# A nanobody against a PemK/MazF family toxin

A loop methionine is the landmark of this site on a Bacillota PemK/MazF family toxin, part of a type II toxin-antitoxin system. The starting nanobody's framework, CDR2 and CDR3 all converged on it. Every structure and change in binding described here came from computation, and none was observed in an experiment.

Target sequence: MEKKIMRGDIFYADLGTAIGSEQGGVRPVLIIQNNVGNKYSPTVIIAAITGSKKAEIPTHIMFSKHSSLRSKSTVLLEQIRTIDKSRLMGYIGNTSVRTQKKIDQALAVSIGIQKRKRR

Starting nanobody: EVQLLESGGGEVQPGGSLRLSCAASGFTISSYQMSWYRQAPGKQREWVSTITRSGRTGYAESVKGRFTISRDNAKNTLYLQMSSLRAEDTAVYYCAKIELGKERRDRWRLSWGQGTLVTVKP

Predicted structure:
Amino acid sequence: MEKKIMRGDIFYADLGTAIGSEQGGVRPVLIIQNNVGNKYSPTVIIAAITGSKKAEIPTHIMFSKHSSLRSKSTVLLEQIRTIDKSRLMGYIGNTSVRTQKKIDQALAVSIGIQKRKRR
Amino acid sequence: EVQLLESGGGEVQPGGSLRLSCAASGFTISSYQMSWYRQAPGKQREWVSTITRSGRTGYAESVKGRFTISRDNAKNTLYLQMSSLRAEDTAVYYCAKIELGKERRDRWRLSWGQGTLVTVKP
Repeated sequence: MEKKIMRGDIFYADLGTAIGSEQGGVRPVLIIQNNVGNKYSPTVIIAAITGSKKAEIPTHIMFSKHSSLRSKSTVLLEQIRTIDKSRLMGYIGNTSVRTQKKIDQALAVSIGIQKRKRR
Repeated sequence: EVQLLESGGGEVQPGGSLRLSCAASGFTISSYQMSWYRQAPGKQREWVSTITRSGRTGYAESVKGRFTISRDNAKNTLYLQMSSLRAEDTAVYYCAKIELGKERRDRWRLSWGQGTLVTVKP
């Protein structure tokens, strides 16, 4: 039938050729664009997801027991980009409210809009 | 009229192989992103694999390395070659046409076939 593209959804996507440390190729991505944009834009804003072990830093959110992914996976909120919706290959699932809160915090850190975080 | 007809399902032992086919009519298969989904009893339908218009492929982690999606544009047919089958692969497999709309509505639409049953038995 229909799958509406919503913030917090996980899709497999073709990110194309990467340069250097960019995340590229066919991989899962997290939709981080607001839902007005998801409804009306030909593009979406995404964060790359990797199965590789990554350092524990504020912009990395692990999905170790998320039902949408089979193995441990990390969302890289510093690896954000805009892609055309035609790059989306398959809907994998969505994220929990708890995970979305962590994503919000990580995004704020990544783009520098938080003044100070607790210690 | 758009139609998708899956075939090739059946019973197979663990470790066995099957090739699923999806005959498409009413549209040109190479003009769309095409996918396989599956639904096990009592579970939600889940994505298995996609082939893009340009021929790039993607696979769910649970099937990567065991399943291969392909198409034959001359026969207007999508395929799923399944190998090293496991009990958890038991499901109805659906061929899906994926299209993006041009209007101000949600853009990701899937049209399904009737499905073909794959049963992996001991």

Residues are numbered sequentially along each chain, without an antibody numbering scheme. The methionine, target M89, lay against binder W47, T50 and W108. On one side, CDR2 reached target D14. On the other, CDR3 ran along the target's N-terminal residues M1 to K3, making backbone hydrogen bonds. Each candidate was made by mutating the best design so far.

## The M89 loop and its surroundings

Candidate 1 combined T50N and R56S in CDR2 with R107L in CDR3. T50 had rested on target M89 and hydrogen-bonded to its backbone, R56 had formed a salt bridge with target D14, and R107 had no consistent partner. The set was predicted to impair binding greatly and was dropped. The nanobody could no longer be placed on the target with confidence, so its new contacts are unknown. Disturbing both CDR2 contacts at once may have been responsible.

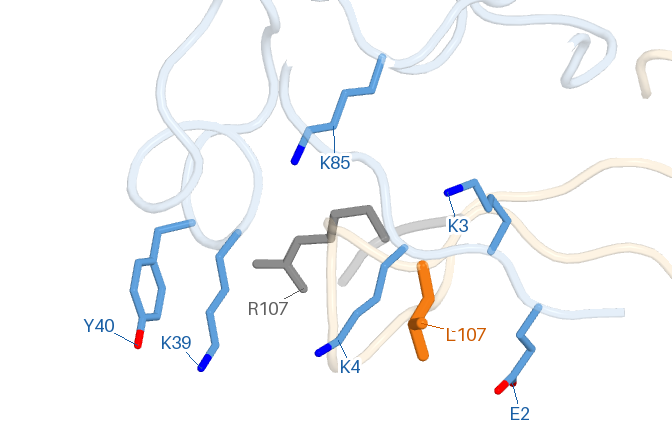
R107L is shown near target E2, K3, K4 and K39, with the old side chain gray, the new one orange and target residues blue. In every panel, a dashed line is a polar contact in that particular model; a bond that most other predictions lack is treated as absent in the text.

Candidate 2 carried Q33M, T50V and R107W. Q33, in CDR1, had hydrogen-bonded to the backbone of target L88, much as T50 did to that of M89, while R107 was unengaged. Predicted binding fell sharply, and the starting design stayed. M33 and V50 both lay against M89 without those hydrogen bonds, binder W47 lost its M89 contact, and W107 covered target E2, K3 and K4. The added nonpolar contact probably could not replace polar bonds to the loop's backbone, although no mutation was tested alone.

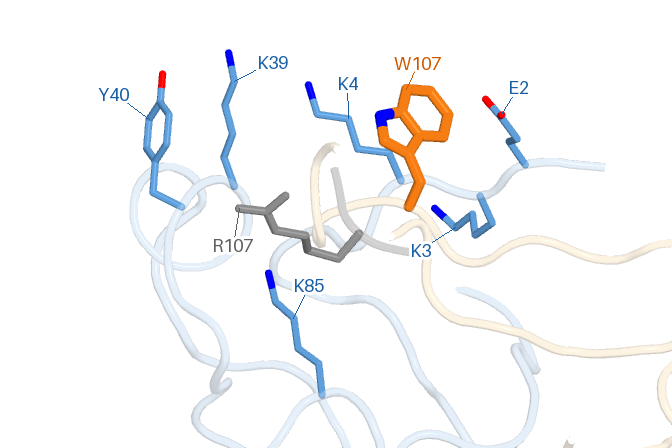
R107W is shown with target E2, K3, K4, K39, Y40 and K85.

Candidate 3 introduced R53W and Y59F in CDR2 and L100I in CDR3. R53 had made no lasting contact, Y59 had grazed target Y12, and L100 had leaned on target K85 and S86. These mutations were predicted to impair binding and were not kept. W53 found no partner, F59 brushed target V26, and I100 retained K85 but lost S86. Isoleucine branches closer to the backbone than leucine and may have fitted less well, though the CDR2 changes could also have contributed.

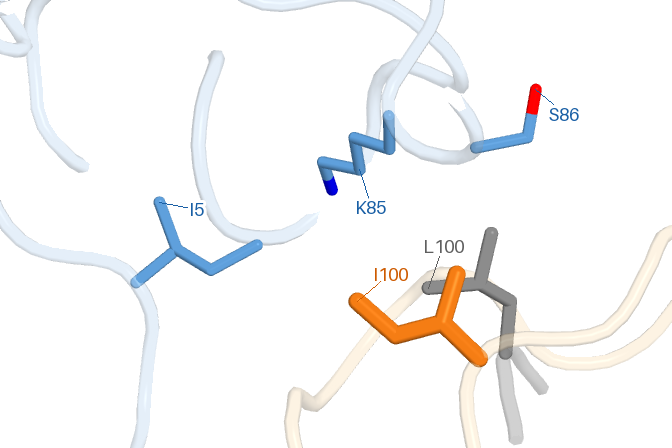
L100I is shown beside target I5, K85 and S86.

## The flanks of the site, at K4 and D14

Candidate 4 changed CDR3 with I98V, D106N and R107Y. I98 had only skimmed target M89, D106 had lightly touched target K4 and K39, and R107 had lacked a stable contact. Binding was predicted to stay about the same, so the starting design remained the best design so far. N106 made a backbone hydrogen bond with target I5 and lay against K39, Y107 met target E2 and K4, and V98 held no contact. Why the added contacts brought no gain was unclear.

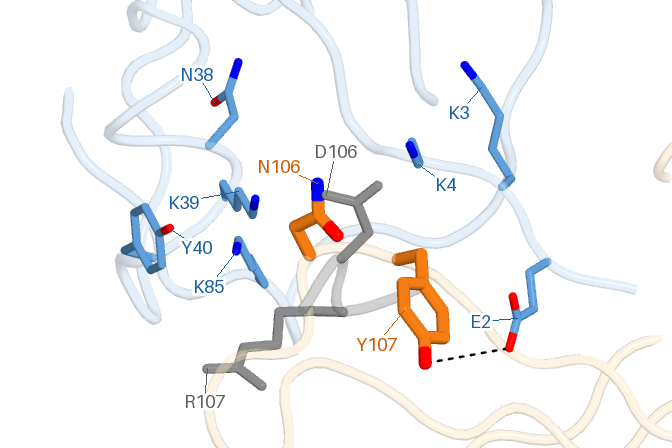
D106N and R107Y are shown among target E2, K4, N38 and K39.

Candidate 5 made the single CDR2 mutation R56V. The arginine had lain against target D14 in a salt bridge. The change was predicted to improve binding, and this became the best design so far. V56 only brushed target D14, V26 and M89, while binder D106 gained a backbone hydrogen bond with target K39. A surface salt bridge may barely repay the cost of desolvating and immobilizing an arginine, so a compact nonpolar residue plausibly suited this spot better.

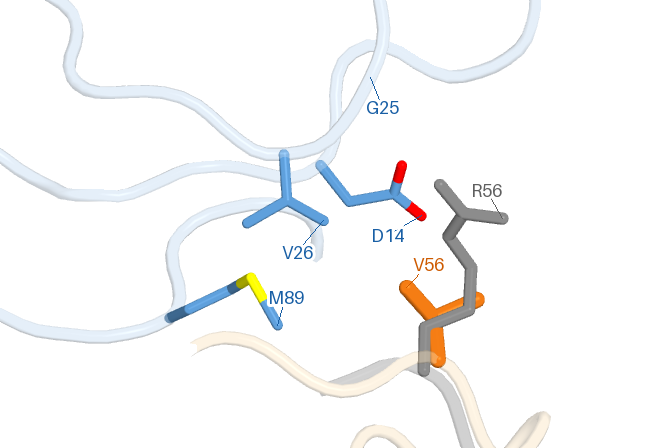
R56V is shown next to target D14, V26 and M89.

## CDR3 between the N-terminal strand and the K39 helix

Candidate 6 brought together R105L, R107L and W108I. In the best design so far, R105 had shared a backbone hydrogen bond with target K39, and R107 had formed a salt bridge with target E2. W108 had bonded to the backbone of target K3 and spread over K3, I5, F11 and L88 to G90. Predicted binding improved, and all three mutations were carried forward.

L105 kept the K39 bond, settled against target Y40, S41 and P42, and hydrogen-bonded through its backbone to target K85. L107 lay on E2 and K4, while I108 kept the K3 bond and the contacts with I5 and F11. Elsewhere, W47 lost its contact with M89, T50 and D106 lost their hydrogen bonds to M89 and K39 respectively, and binder R104 came close to target K4 and K39. Removing arginines from a loop facing so many lysines, while adding nonpolar packing, is a likely explanation, but the credit belongs to the group.

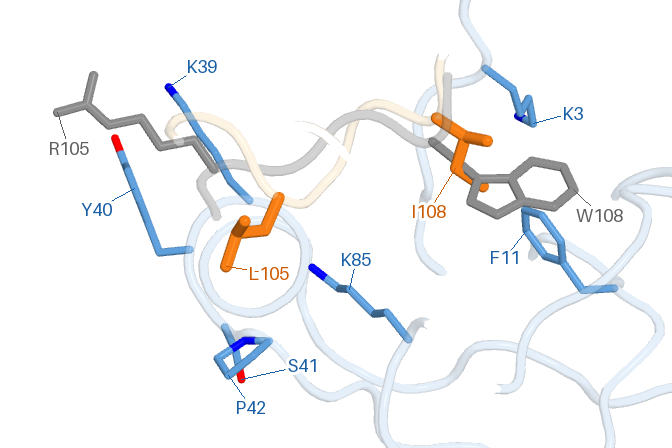
W108I and R105L are shown with target K3, F11, K39 to P42 and K85.

Candidate 7 consisted of V56R, L105R and L107Y. V56 had by now rested on target D14, L105 on Y40 to P42, and L107 on E2 and K4. The combination was predicted to impair binding severely and was discarded. R56 regained its salt bridge, R105 held P42 but lost Y40, S41 and the K39 backbone bond, and Y107 touched the same residues as the leucine. The returning arginines probably undid earlier gains, in keeping with the isolated result at position 56.

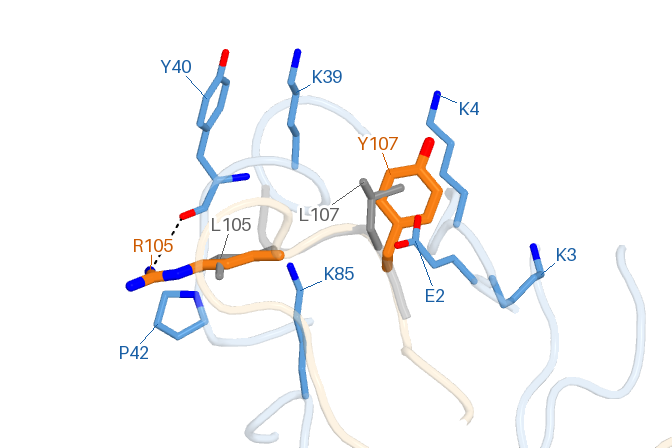
L105R and L107Y are shown near target E2, K4, K39, Y40 and P42.

Candidate 8 tested V56N, D106Y and I108Y. V56 had touched target D14, and I108 had contacted target I5 and F11. D106 had nestled against target K4, N38 and K39, with backbone hydrogen bonds to I5 and N38. A large loss of binding was predicted, leaving candidate 6 in place. N56 hydrogen-bonded to D14 and Y108 preserved the isoleucine's contacts, but Y106 engaged only K39. A bulky ring at 106 may have pulled the loop's backbone away from I5 and N38.

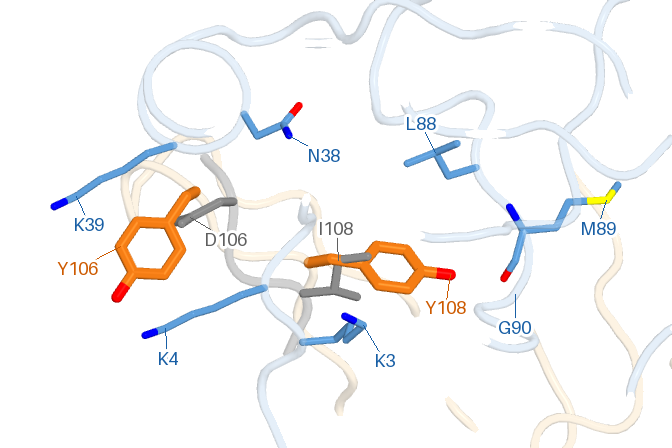
I108Y and D106Y are shown with target K3, K4, N38, K39 and M89.

Candidate 9 combined Q33V, D106W and I108L. Q33 had supplied the hydrogen bond to target L88, D106 had bridged the N-terminal strand and the helix, and I108 had sat on target I5 and F11. Together they were predicted to impair binding greatly, and none was retained. No reliable arrangement of the complex emerged, so there were no contacts to interpret. Losing Q33 and enlarging residue 106 echoed candidates 2 and 8, which makes those mutations reasonable suspects.

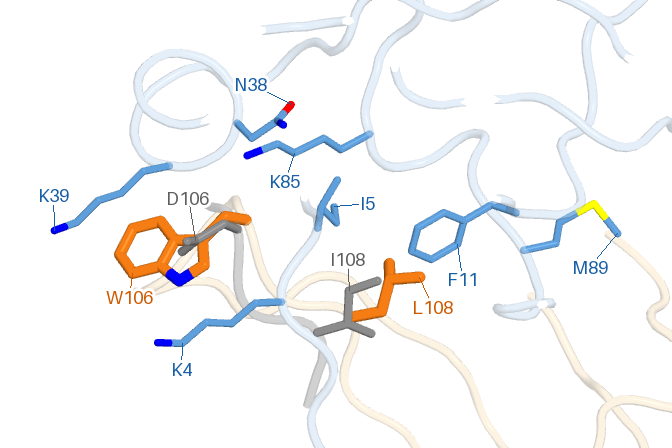
D106W and I108L are shown among target K4, I5, F11, N38 and K39.

## Along the target's N-terminus

Candidate 10 carried V56R, L107R and L110F. V56 had contacted target D14, L107 had covered target E2 and K4, and L110 had lain on target M1 with a backbone hydrogen bond. The set was predicted to impair binding and was set aside. R56 and R107 formed salt bridges with D14 and E2, but R107 also approached the positive K4. F110 kept the M1 bond and shifted its side chain onto E2 and K3. Reversing R56V probably cost something, and repulsion from K4 may have offset the attraction to E2.

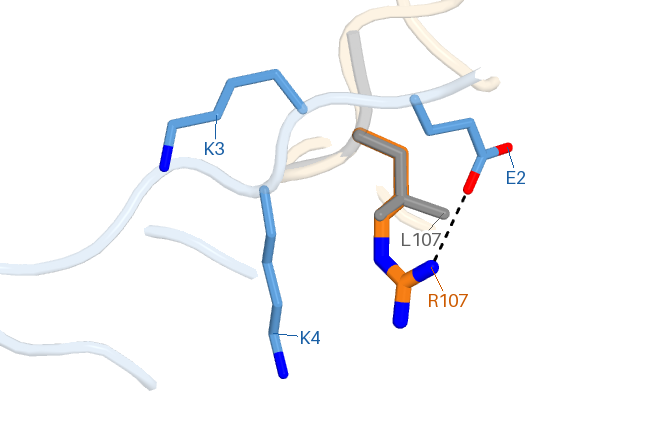
L107R is shown beside target E2, K3 and K4.

Candidate 11 made the conservative mutation R109K, where the arginine had been in only glancing contact with target M1 and E2. Predicted binding was essentially unchanged, and R109 stayed. The lysine touched the same residues just as lightly, and binder L105 lost contact with target Y40. Exchanging positive side chains at a loosely engaged position apparently mattered little.

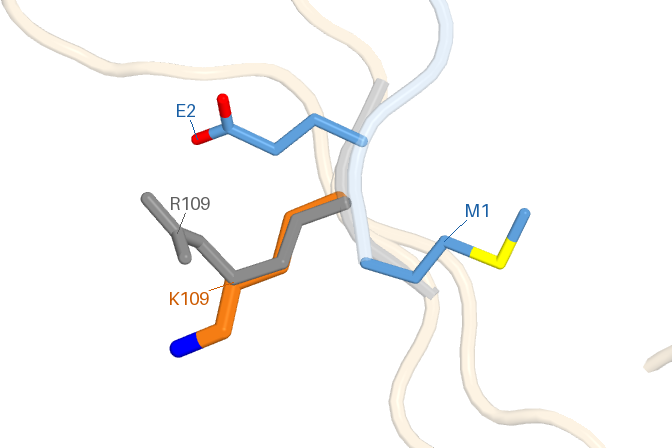
R109K is shown with target M1 and E2.

## CDR3 from its base to the K39 contact

Candidate 12 reversed a charge with R104D. The arginine had pressed against target K39, near the like charges of both K39 and K4. This mutation was predicted to impair binding and was not adopted. D104 did form a salt bridge with K39, and W47 regained M89, but binder D106 lost target K4 and L105 lost Y40. The aspartate may have unsettled the neighbouring loop, which already carried a negative charge at 106. The Y40 loss is a weak explanation, since candidate 11 tolerated it.

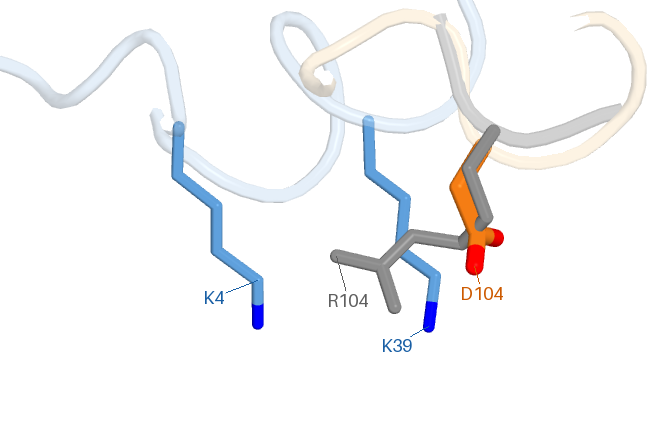
R104D is shown near target K4 and K39.

Candidate 13 introduced G101S at a CDR3 position with no persistent target contact. It was predicted to leave binding about where it was, and the glycine was kept. S101 likewise found no partner, although binder R109 now lay against target E2. The loop seemed to have room for a small side chain here without benefiting from it.

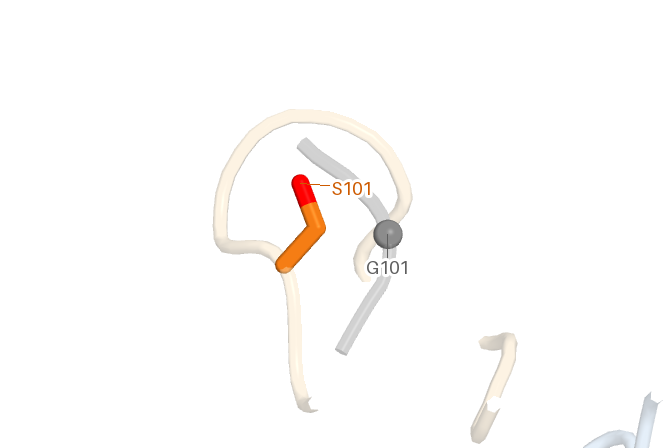
G101S is shown with no target residue close enough to be drawn.

Candidate 14 combined I98T, R104S and L110F. I98 had no regular contact, R104 had sat close to target K4 and K39, and L110 had held target M1 through both side chain and backbone. The trio was predicted to improve binding and became the best design so far. S104 still touched K39 but without the charge repulsion. F110 lay across M1 and E2 without the backbone bond, T98 stayed out of contact, and binder I108 gained packing against target K3, while L105 again lost Y40. Relief of repulsion and a broader surface at 110 are plausible causes, though neither was isolated.

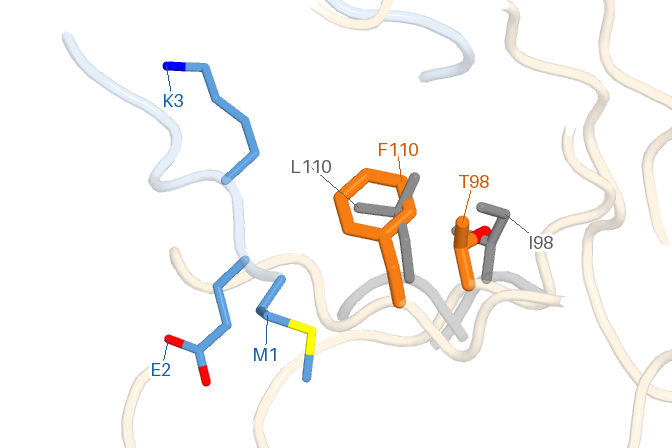
L110F and I98T are shown with target M1, E2 and K3.

Candidate 15 tested S104N, L107R and I108W. S104 had touched target K39, L107 had only grazed target E2 and K3, and I108 had fitted against target K3, I5 and F11. The mutations were predicted to impair binding and were dropped. N104 kept K39, while R107 again paired with E2 at the price of nearing K4. W108 reached L88 and M89 but gave up packing against K3 and F11, and binder D106 no longer packed against target N38. Either the restored charge or the larger ring could have disturbed the loop.

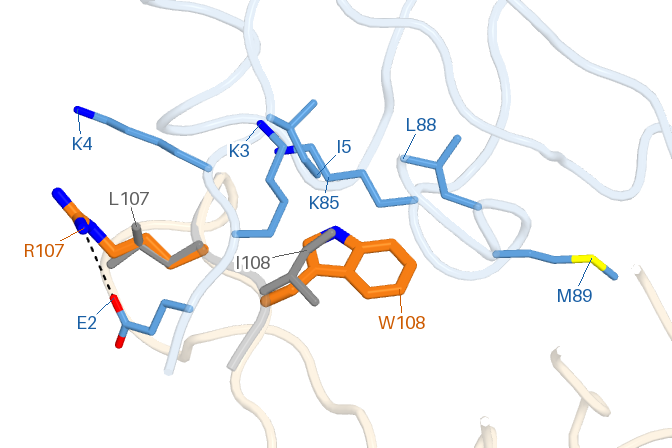
I108W and L107R are shown near target E2, K4, I5, L88 and M89.

## The whole interface

Candidate 14 was the best design overall, with a confidently modelled interface and predicted binding far better than that of the start. It carried R56V, I98T, R104S, R105L, R107L, W108I and L110F.

Final nanobody: EVQLLESGGGEVQPGGSLRLSCAASGFTISSYQMSWYRQAPGKQREWVSTITRSGVTGYAESVKGRFTISRDNAKNTLYLQMSSLRAEDTAVYYCAKTELGKESLDLIRFSWGQGTLVTVKP

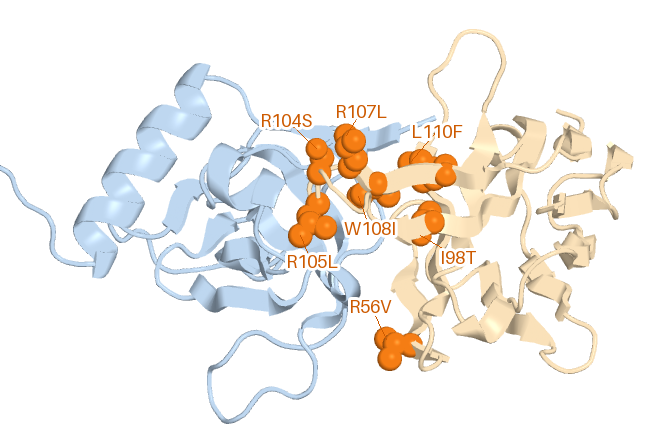
The whole final complex is shown with the target pale blue, the binder pale orange and the side chains that differ from the start as orange spheres.

The predictions favor a binder that holds the M89 region while laying CDR3 between the target's N-terminal strand and K39 helix. Around that region, they favor a polar Q33 to bond with the target's L88 backbone, a small T50 against M89, an aromatic W47 over Y12, G90 and I92, and leucine at 100 against K85. The clearest single preference was for valine over arginine at 56, even opposite the acidic D14.

In CDR3, they favor aliphatic side chains at 105, 107 and 108, with L105 on target S41 and P42 and I108 on target I5 and F11. A compact aspartate or possibly asparagine at 106 suited backbone bonding to I5, and a small neutral serine at 104 and phenylalanine at 110 belonged to the best combination. Most of these preferences rest on grouped mutations. The predictions argue against arginine at 56, 105 and 107, aspartate at 104, large rings at 106, and nonpolar replacements for Q33. On this target, a new salt bridge was not in itself a sign of better predicted binding.